Side-chain replacements in an antibody against arsenate reductase

The target is arsenate reductase: MQIYHNPRCSKSRTALEQAEAFAEKQGESLEVIEYLKTPPTLAELKTLAKQLDTPLRSLVRENEDEYAQLNLAAASDDALLKAIAEHPKLLQRPVLVRDGKATIGRTPEALDAFLK

The starting antibody Fv, with its heavy chain (HC) and light chain (LC) each numbered sequentially: VH: QVQLVQSGAEVKKPGSSVKVSCKASGGTFSDSLTSWVRQAPGQGLEWMGWIAPTFGMLNYAQKFQGRVIITADESSNTAYMELNSLKSEDTAVYYCAKQPPYTRYNGNLYFSLKFDIWGQGTMVTVSS VL: DIVLTQTPLSLPVSLGDQASISCRSSQSLFQSIFKNLLHWYLQKPGQSPKLLIYKVSNRASGVPDRFSGSGSGTDFTLKISRVEAEDLGVYFCSQATENQSTTFGAGTKLELK

Co-folded model of the target and the binder:
């Protein structure tokens, strides 16, 4: 299982704690990726977008200055993913990945549904 | 469930070597760490080293550095511990143990070294 | 190397007693990512060790709730609220820090009076 993590985000810290507990219980490896230090590549973002249980646009943070500056509201899916690759702050977090599926773990409901 | 089955008891002369096998069955031998721990009669537990075959990583306890060789064969789900230059004080039960898979944090591997699966033990007796 | 000192080395009890076992580390077990990697094992006569508690206070699968662990830094405790016959044997603490070696305490023998 993988988690794209920002330690300065409270929702990301909560998700990491639950992912750690779940991986321990399952006897499963956990990869923690601080995406601001080790940014995902465009290829990795394309894979995430296919694995995600929500629309691709849910991967982008609309409240970042770069969202407006790069006019991402009007951007194609490919342009969105390129923007995230070039500006990792745009990535919505946390993103959990397990068994070819991904979710944005920002709510208890999303985490509970994904970690079963 | 995963089970660890070790090779049988051995009697050895001082100065010789022993190689103990530890085969995992009933599950997959993936991404996990295998440790070797020994226990002399009436004594406590002594960690000897571990191997993480997927990453080509080894760690030996300082006491055994230069005498112990830990290897693994991923195709047969078997780990091996070889102890060389045997002495009478090496008389012990030798255990293999496994922990859950690793956590990787920012490319760095972390092992909890909590051993939740143990082999049955292999008695090695060193006598002249 | 980190040294784990267990006290007492022998703990005579009656069935139904509360038991408490101490493990003291020569160095603090706080680490940046995996804090307090301290584990407890029970070894019954003629058997392999069995994991009881991991990471100070987490019970392993199938371990009864009469077992509890606590502590942080250098001082750790295993408690048994009501000792049963199946709890007799030798208890070991162990530690790990950030892919370093592991060490074990010398053991505490829980035995009938």
């Amino acid at each position: 299982m993988q988690i794209y993590h920002n330690p300065r985000c409270s929702k990301s810290r909560t998700a990491l704690e639950q992912a750690e507990a779940f991986a321990e219980k399952q006897g499963e490896s956990l990869e923690v990726i601080e995406y601001l230090k080790t940014p995902p590549t465009l290829a990795e973002l394309k894979t995430l977008a296919k694995q995600l249980d929500t629309p691709l646009r849910s991967l982008v943070r609309e409240n970042e200055d770069e969202y407006a500056q790069l006019n991402l509201a009007a951007a194609s899916d490919d342009a969105l993913l390129k923007a995230i690759a070039e500006h990792p702050k745009l990535l919505q977090r946390p993103v959990l990945v397990r068994d070819g599926k991904a979710t944005i773990g920002r709510t208890p409901e999303a985490l509970d549904a994904f970690l079963k | 469930q995963v089970q660890l089955v070790q090779s049988g008891a051995e009697v050895k002369k001082p100065g010789s070597s022993v190689k103990v096998s530890c085969k995992a069955s009933g599950g997959t031998f993936s991404d996990s760490l295998t440790s070797w721990v020994r226990q002399a009669p009436g004594q406590g537990l002594e960690w000897m080293g571990w191997i993480a075959p997927t990453f080509g990583m080894l760690n030996y306890a300082q006491k055994f550095q230069g005498r112990v060789i830990i290897t693994a064969d991923e195709s047969s789900n078997t780990a091996y511990m070889e102890l060389n230059s045997l002495k009478s004080e090496d008389t012990a039960v030798y255990y293999c143990a496994k922990q859950p898979p690793y956590t990787r944090y920012n490319g760095n591997l972390y092992f909890s070294l909590k051993f939740d699966i143990w082999g049955q033990g292999t008695m090695v007796t060193v006598s002249s | 190397d980190i040294v784990l000192t267990q006290t007492p080395l022998s703990l005579p009890v009656s069935l139904g007693d509360q038991a408490s076992i101490s493990c003291r580390s020569s160095q603090s077990l706080f680490q940046s990512i995996f804090k307090n990697l301290l584990h407890w094992y029970l070894q019954k006569p003629g058997q392999s060790p069995k994991l009881l508690i991991y990471k100070v206070s987490n019970r392993a699968s199938g371990v009864p709730d009469r077992f509890s662990g606590s502590g942080s830094g250098t001082d750790f405790t295993l408690k048994i609220s009501r000792v049963e016959a199946e709890d007799l044997g030798v208890y070991f603490c162990s530690q790990a820090t950030e892919n370093q070696s592991t060490t074990f305490g010398a053991g505490t023998k829980l035995e009938l009076k």

All structures and binding effects here are computational predictions, not experimental measurements.

Q: HC R104, in CDR-H3, lies against target E31 and makes backbone-to-backbone hydrogen bonds with target L30 and V32. What does HC R104->W do?

A: Computed binding goes down, and the complex can no longer be modelled reliably. Tryptophan has the same backbone groups, so the likely cause is the side chain: a bulky, neutral ring replaces a flexible, positive group beside a glutamate.

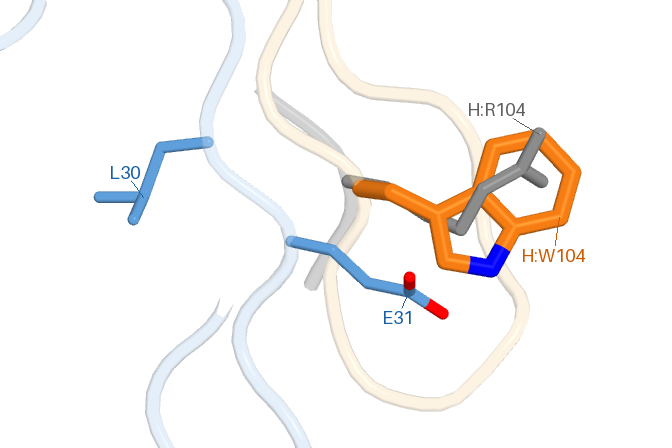
HC R104->W near target L30 and E31, with the old side chain gray, the new one orange and the target blue. Only one of the repeated predictions is pictured each time, with dashes for its possible hydrogen bonds; the text goes by what most predictions agree on, which may be fewer bonds.

Q: HC Y102 rests on target S29 and bonds to the L30 backbone. What if HC Y102->T is combined with HC R104->Y, next to target E31?

A: The pair is computed to be unfavorable, with an uncertain binding geometry. Threonine offers S29 less surface and tyrosine brings no positive charge to E31, so either could be responsible.

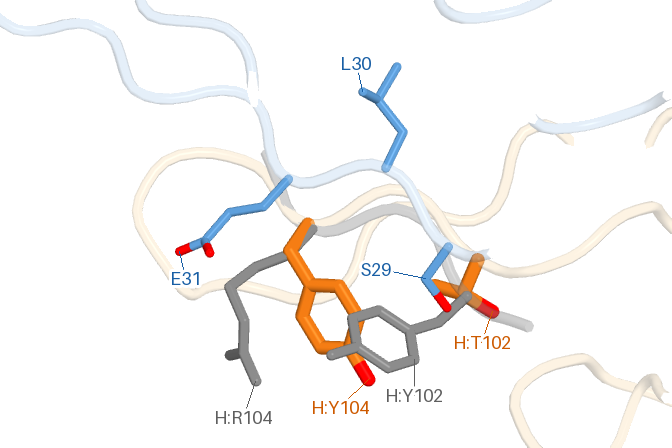
HC Y102->T and HC R104->Y with target S29, L30 and E31.

Q: HC Y105 touches target V32 and E34 and hydrogen-bonds to E34. How does HC Y105->M fare alongside HC R104->E, beside target E31?

A: Predicted binding is weaker, and no clear docking emerges. The new glutamate may repel E31, while methionine lacks tyrosine's hydrogen-bonding hydroxyl.

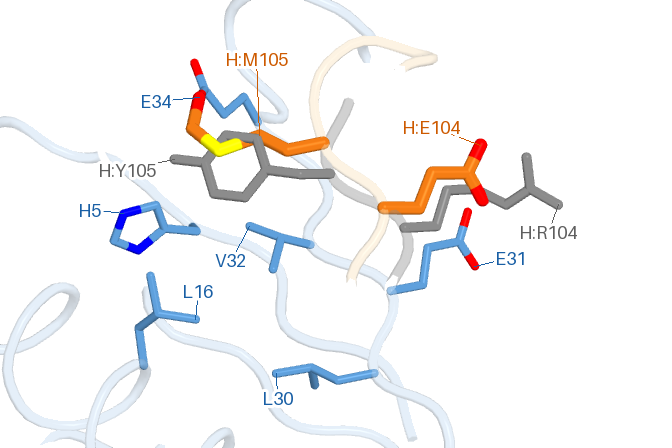
HC R104->E and HC Y105->M with target residues including E31, V32 and E34.

Q: HC K114 forms a salt bridge with E24 on a target helix, and LC K55, in CDR-L2, grazes the same glutamate. What follows from HC K114->S with LC K55->I?

A: Computed binding drops, and the antibody's placement becomes doubtful. Both replacements remove positive charge near an acidic residue, a plausible cost that this step cannot divide between them.

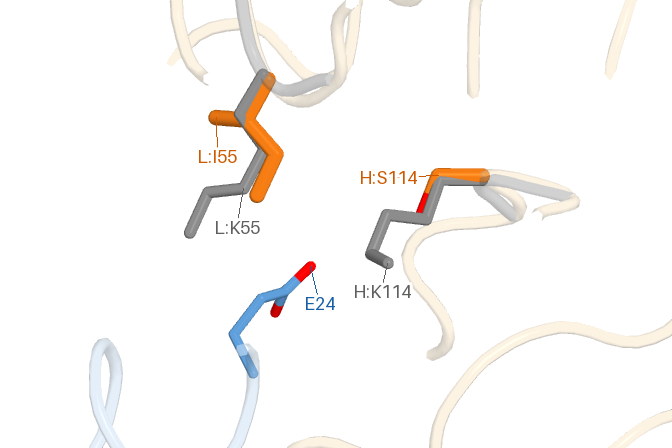
HC K114->S and LC K55->I near target E24, with the variant laid onto the earlier design's pose.

Q: What about HC R104->F alone, at the position that meets target L30, E31 and V32?

A: It is computed to be unfavorable, again without a dependable model. Phenylalanine is smaller than tryptophan, which suggests that the trouble goes beyond bulk to charge or flexibility.

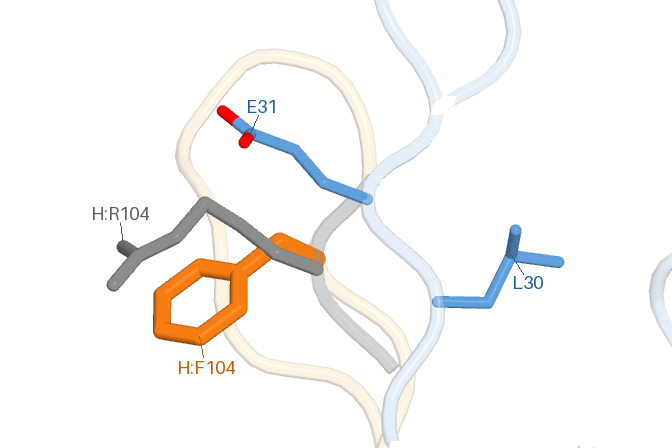
HC R104->F beside target L30 and E31.

Q: HC T103 sits against target L30, and the framework residue LC Y54 against target E24. What comes of HC T103->I with LC Y54->N?

A: Predicted binding is stronger, and this becomes the parent sequence. HC I103 now leans on target E20, while LC N54 only brushes E24. Isoleucine keeps threonine's branched shape but is larger and nonpolar, so it may cover the carbon stem of E20. With both replacements made together, that credit is tentative.

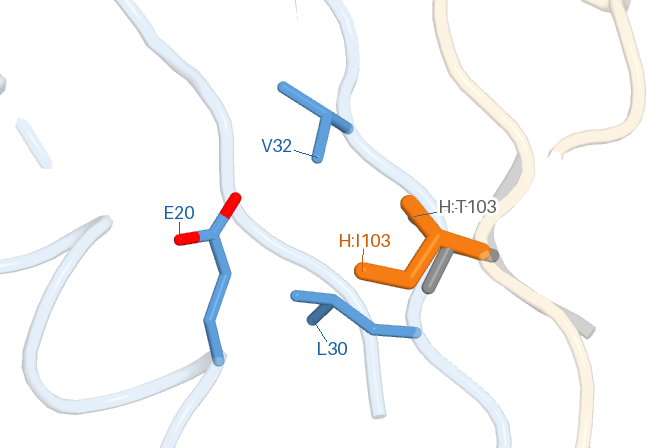
HC T103->I among target E20, L30 and V32.

Q: LC K35, in CDR-L1, has no consistent contact with the target. Does LC K35->R make a difference?

A: Computed binding goes down, and the model loses its well-defined arrangement. The charge is unchanged, and the contacts offer no explanation.

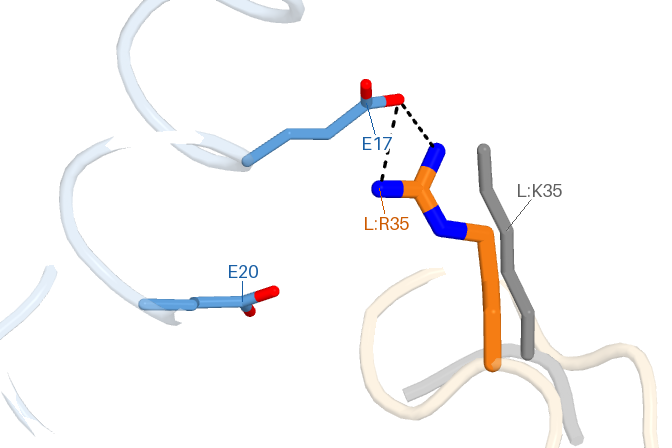
LC K35->R with target E17 and E20.

Q: In this parent sequence, LC K55 forms salt bridges with target E20 and E24, and HC R104 still lies along target L30, E31 and V32. What happens with LC K55->R and HC R104->Y?

A: Predicted binding is much weaker, with no trustworthy geometry. Another ring at HC 104 is the natural suspect, although arginine at LC 55 may also fit less well than lysine.

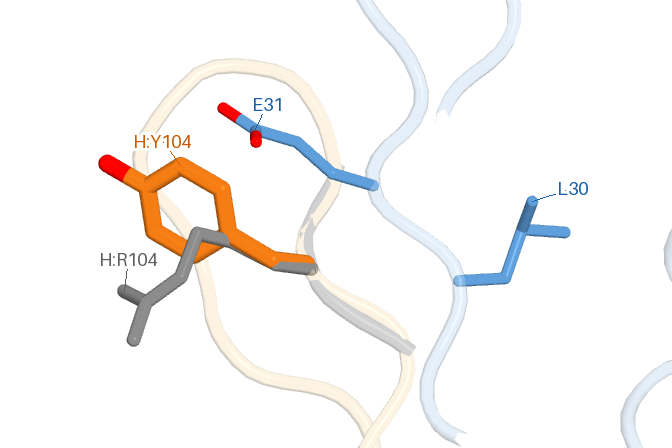
HC R104->Y next to target L30 and E31.

Q: What is the effect of HC Y102->R alone, where tyrosine meets target S29 and the L30 backbone?

A: The replacement is computed to be strongly unfavorable, and the docking is unresolved. Neither arginine here nor threonine earlier has tyrosine's broad ring, which may steady the loop against S29. An acidic target need not welcome positive charge everywhere.

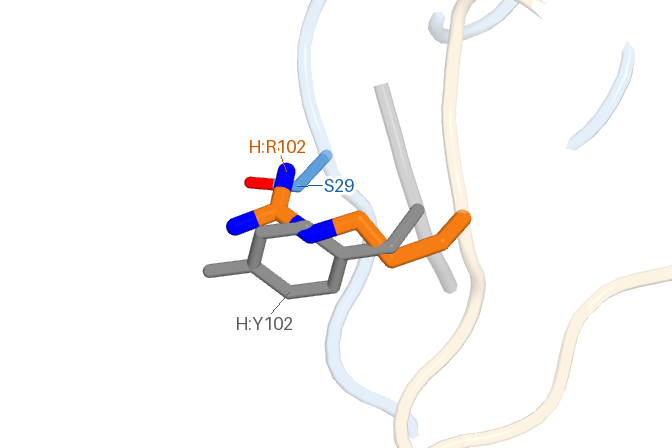
HC Y102->R beside target S29.

Q: HC R104 has the same contacts with target L30, E31 and V32 as at the start. How does HC R104->F behave in the current parent sequence?

A: Computed binding falls sharply, leaving no reliable complex. The apparent preference for arginine over a ring holds in both backgrounds.

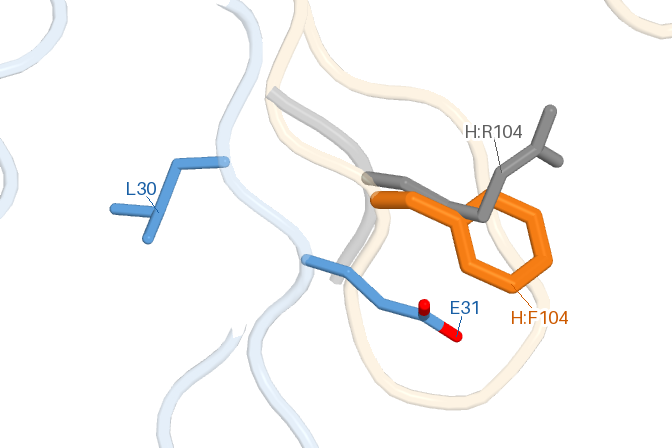
HC R104->F with target L30 and E31.

Q: What if HC R104->F, beside target E31, comes with LC K55->D, at the lysine bridging to target E20 and E24?

A: Predicted binding is weaker, and the placement is again uncertain. Aspartate might be expected to repel the glutamates, yet the loss is milder than with HC R104->F alone. The contacts cannot explain that difference.

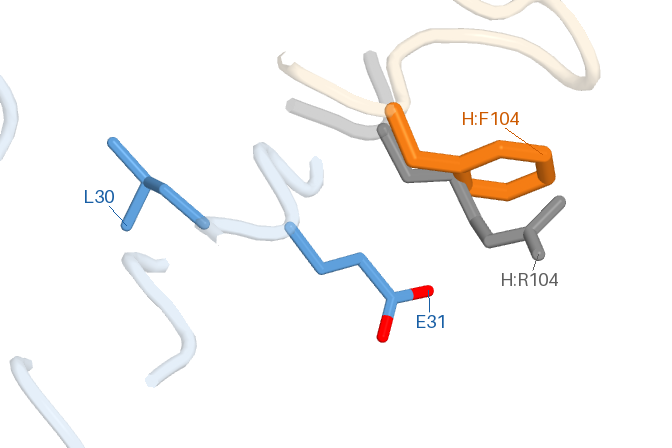
HC R104->F near target L30 and E31.

Q: HC I103 touches target E20, while HC Y105 lies on target V32 and hydrogen-bonds to E34. How do HC I103->M and HC Y105->L fare?

A: Together they are computed to be very unfavorable, and no convincing arrangement is found. Leucine, like methionine earlier at HC 105, lacks the ring and hydroxyl. Losing the branched shape at HC 103 may also matter.

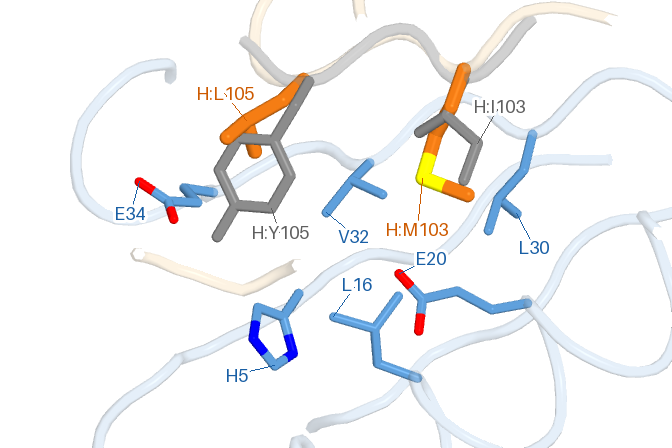
HC I103->M and HC Y105->L with target residues including E20, V32 and E34.

Q: HC P101 rests against the target loop of G27, E28 and S29. What does HC P101->N do?

A: Computed binding goes up greatly, giving a new parent sequence. HC N101 stays against G27 and E28, and neighboring HC Y102 gains a backbone hydrogen bond to S29. Removing proline's ring probably frees the backbone to fit this loop. Asparagine also brings a polar amide, and the residue can hydrogen-bond to target E24.

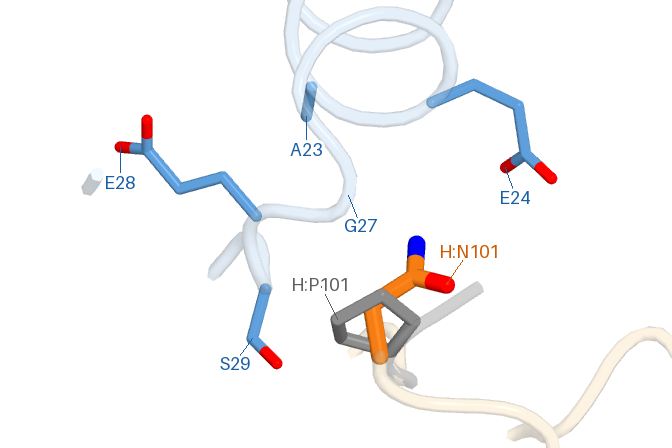
HC P101->N with target A23, E24, G27, E28 and S29.

Q: HC P100 makes only glancing contact with target G27, as LC N54 does with target E24. What results from HC P100->R with LC N54->Y?

A: Predicted binding is essentially unchanged, so the parent sequence stays. HC R100 finds no lasting partner, while LC Y54 lies against E24 again. Both replacements may matter little, or their effects may cancel.

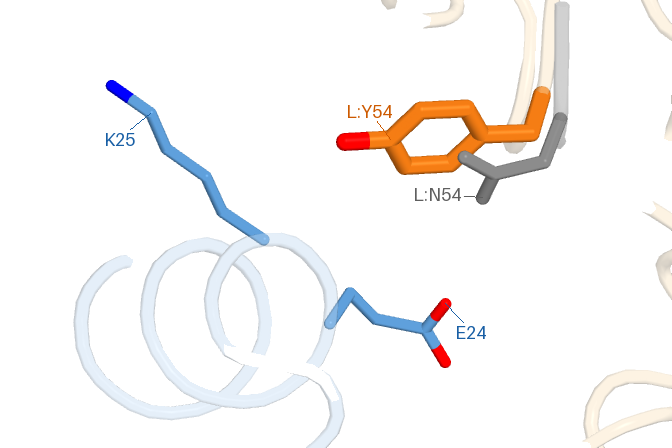
LC N54->Y near target E24 and K25.

Q: HC N101 touches target G27 and E28, and HC R104 touches target E31. What happens with HC N101->T and HC R104->W?

A: Computed binding drops steeply, and the geometry cannot be trusted. HC R104->W was already unfavorable alone, so this says little about threonine at HC 101.

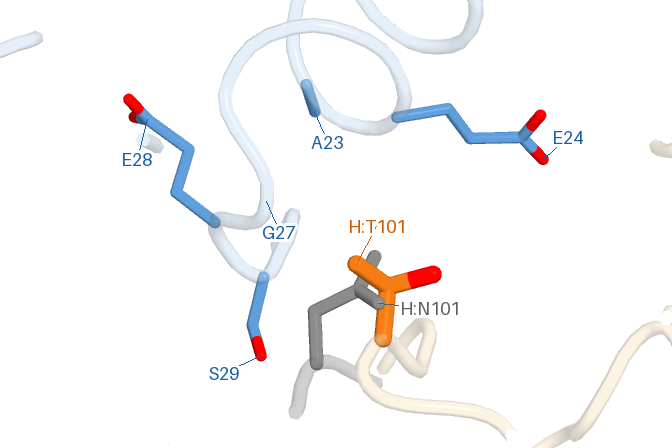
HC N101->T with target A23, E24, G27, E28 and S29.

Q: HC N106 hydrogen-bonds to the backbone of target V32 and E34, and LC N54 skims target E24. How does HC N106->G with LC N54->Y turn out?

A: The pair is computed to be favorable and becomes the parent sequence. HC G106 gives up those bonds and only grazes V32, while LC Y54 settles against E24. Glycine may ease a strained turn, or the ring may add useful coverage. The same tyrosine brought no net gain with HC P100->R, which hints at a role for glycine without isolating it.

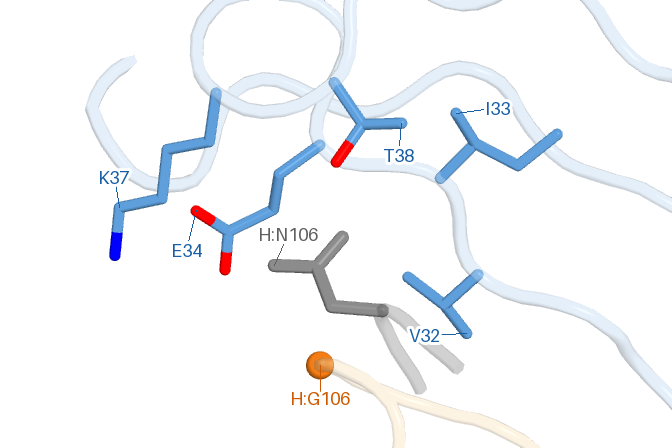
HC N106->G with target V32, I33, E34, K37 and T38.

Q: HC I103 lies against target E20, which LC I33, in CDR-L1, touches lightly. What do HC I103->S and LC I33->T do?

A: Predicted binding is far weaker. HC S103 just reaches target L30, and LC T33 has no steady partner. HC N101 loses its hydrogen bond to target E24, and HC Y105 leaves target E34 to bond with E20. HC R104 gains a salt bridge to target E31, evidently not enough to compensate. Smaller, polar side chains near E20 probably let the loop shift.

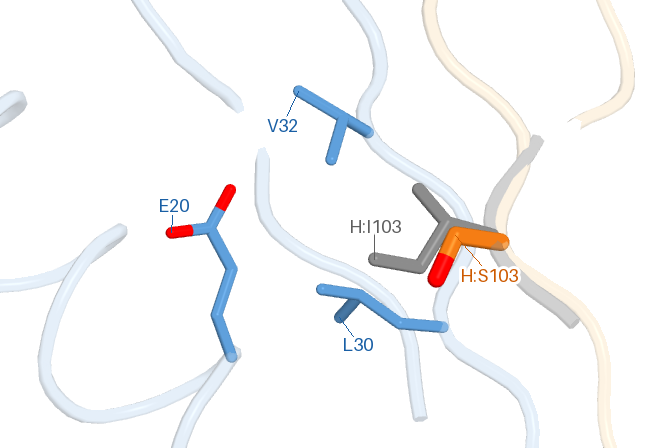
HC I103->S among target E20, L30 and V32.

The best design overall carries HC P101->N, HC T103->I and HC N106->G, with the light chain back at its starting sequence. Its interface is modelled with confidence, and its predicted binding is much stronger than at the start.

Its sequence is: VH: QVQLVQSGAEVKKPGSSVKVSCKASGGTFSDSLTSWVRQAPGQGLEWMGWIAPTFGMLNYAQKFQGRVIITADESSNTAYMELNSLKSEDTAVYYCAKQPNYIRYGGNLYFSLKFDIWGQGTMVTVSS VL: DIVLTQTPLSLPVSLGDQASISCRSSQSLFQSIFKNLLHWYLQKPGQSPKLLIYKVSNRASGVPDRFSGSGSGTDFTLKISRVEAEDLGVYFCSQATENQSTTFGAGTKLELK

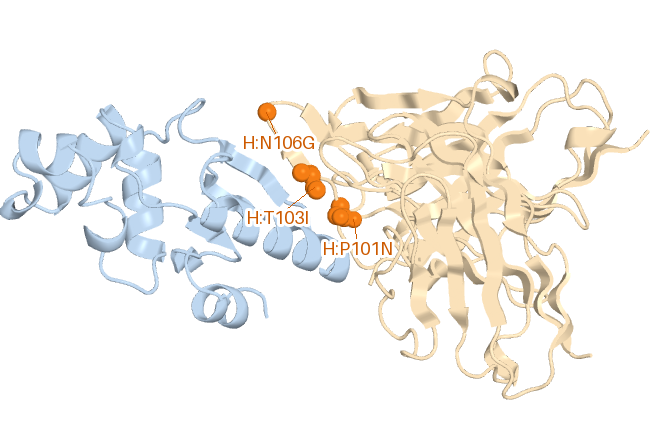
The whole final complex, with the target pale blue, the antibody pale orange and side chains that differ from the start as orange spheres.

For this target, the predictions favor a CDR-H3 that pairs its backbone with the strand at L30 and V32. Along that stretch they favor tyrosine at HC 102 against target S29, arginine at HC 104 beside target E31, and tyrosine at HC 105 against target H5, V32 and E34, though HC 105 was never changed alone. Asparagine in place of proline at HC 101, by the target's G27 and E28, is the clearest single gain. Branched, nonpolar isoleucine at HC 103 and glycine at HC 106 are supported only by paired replacements.

On the target helix, the favored design meets E20 with HC I103, LC F34 and a salt bridge from LC K55. It surrounds E24 with hydrogen bonds from HC N101 and HC S112 and contacts from HC K114 and LC Y54. The predictions argue against aromatic rings at HC 104, removing both lysines near this helix, and putting small polar residues at HC 103 and LC 33 together. They also discourage arginine at HC 102 or LC 35, so positive charge appears to help only where it fits.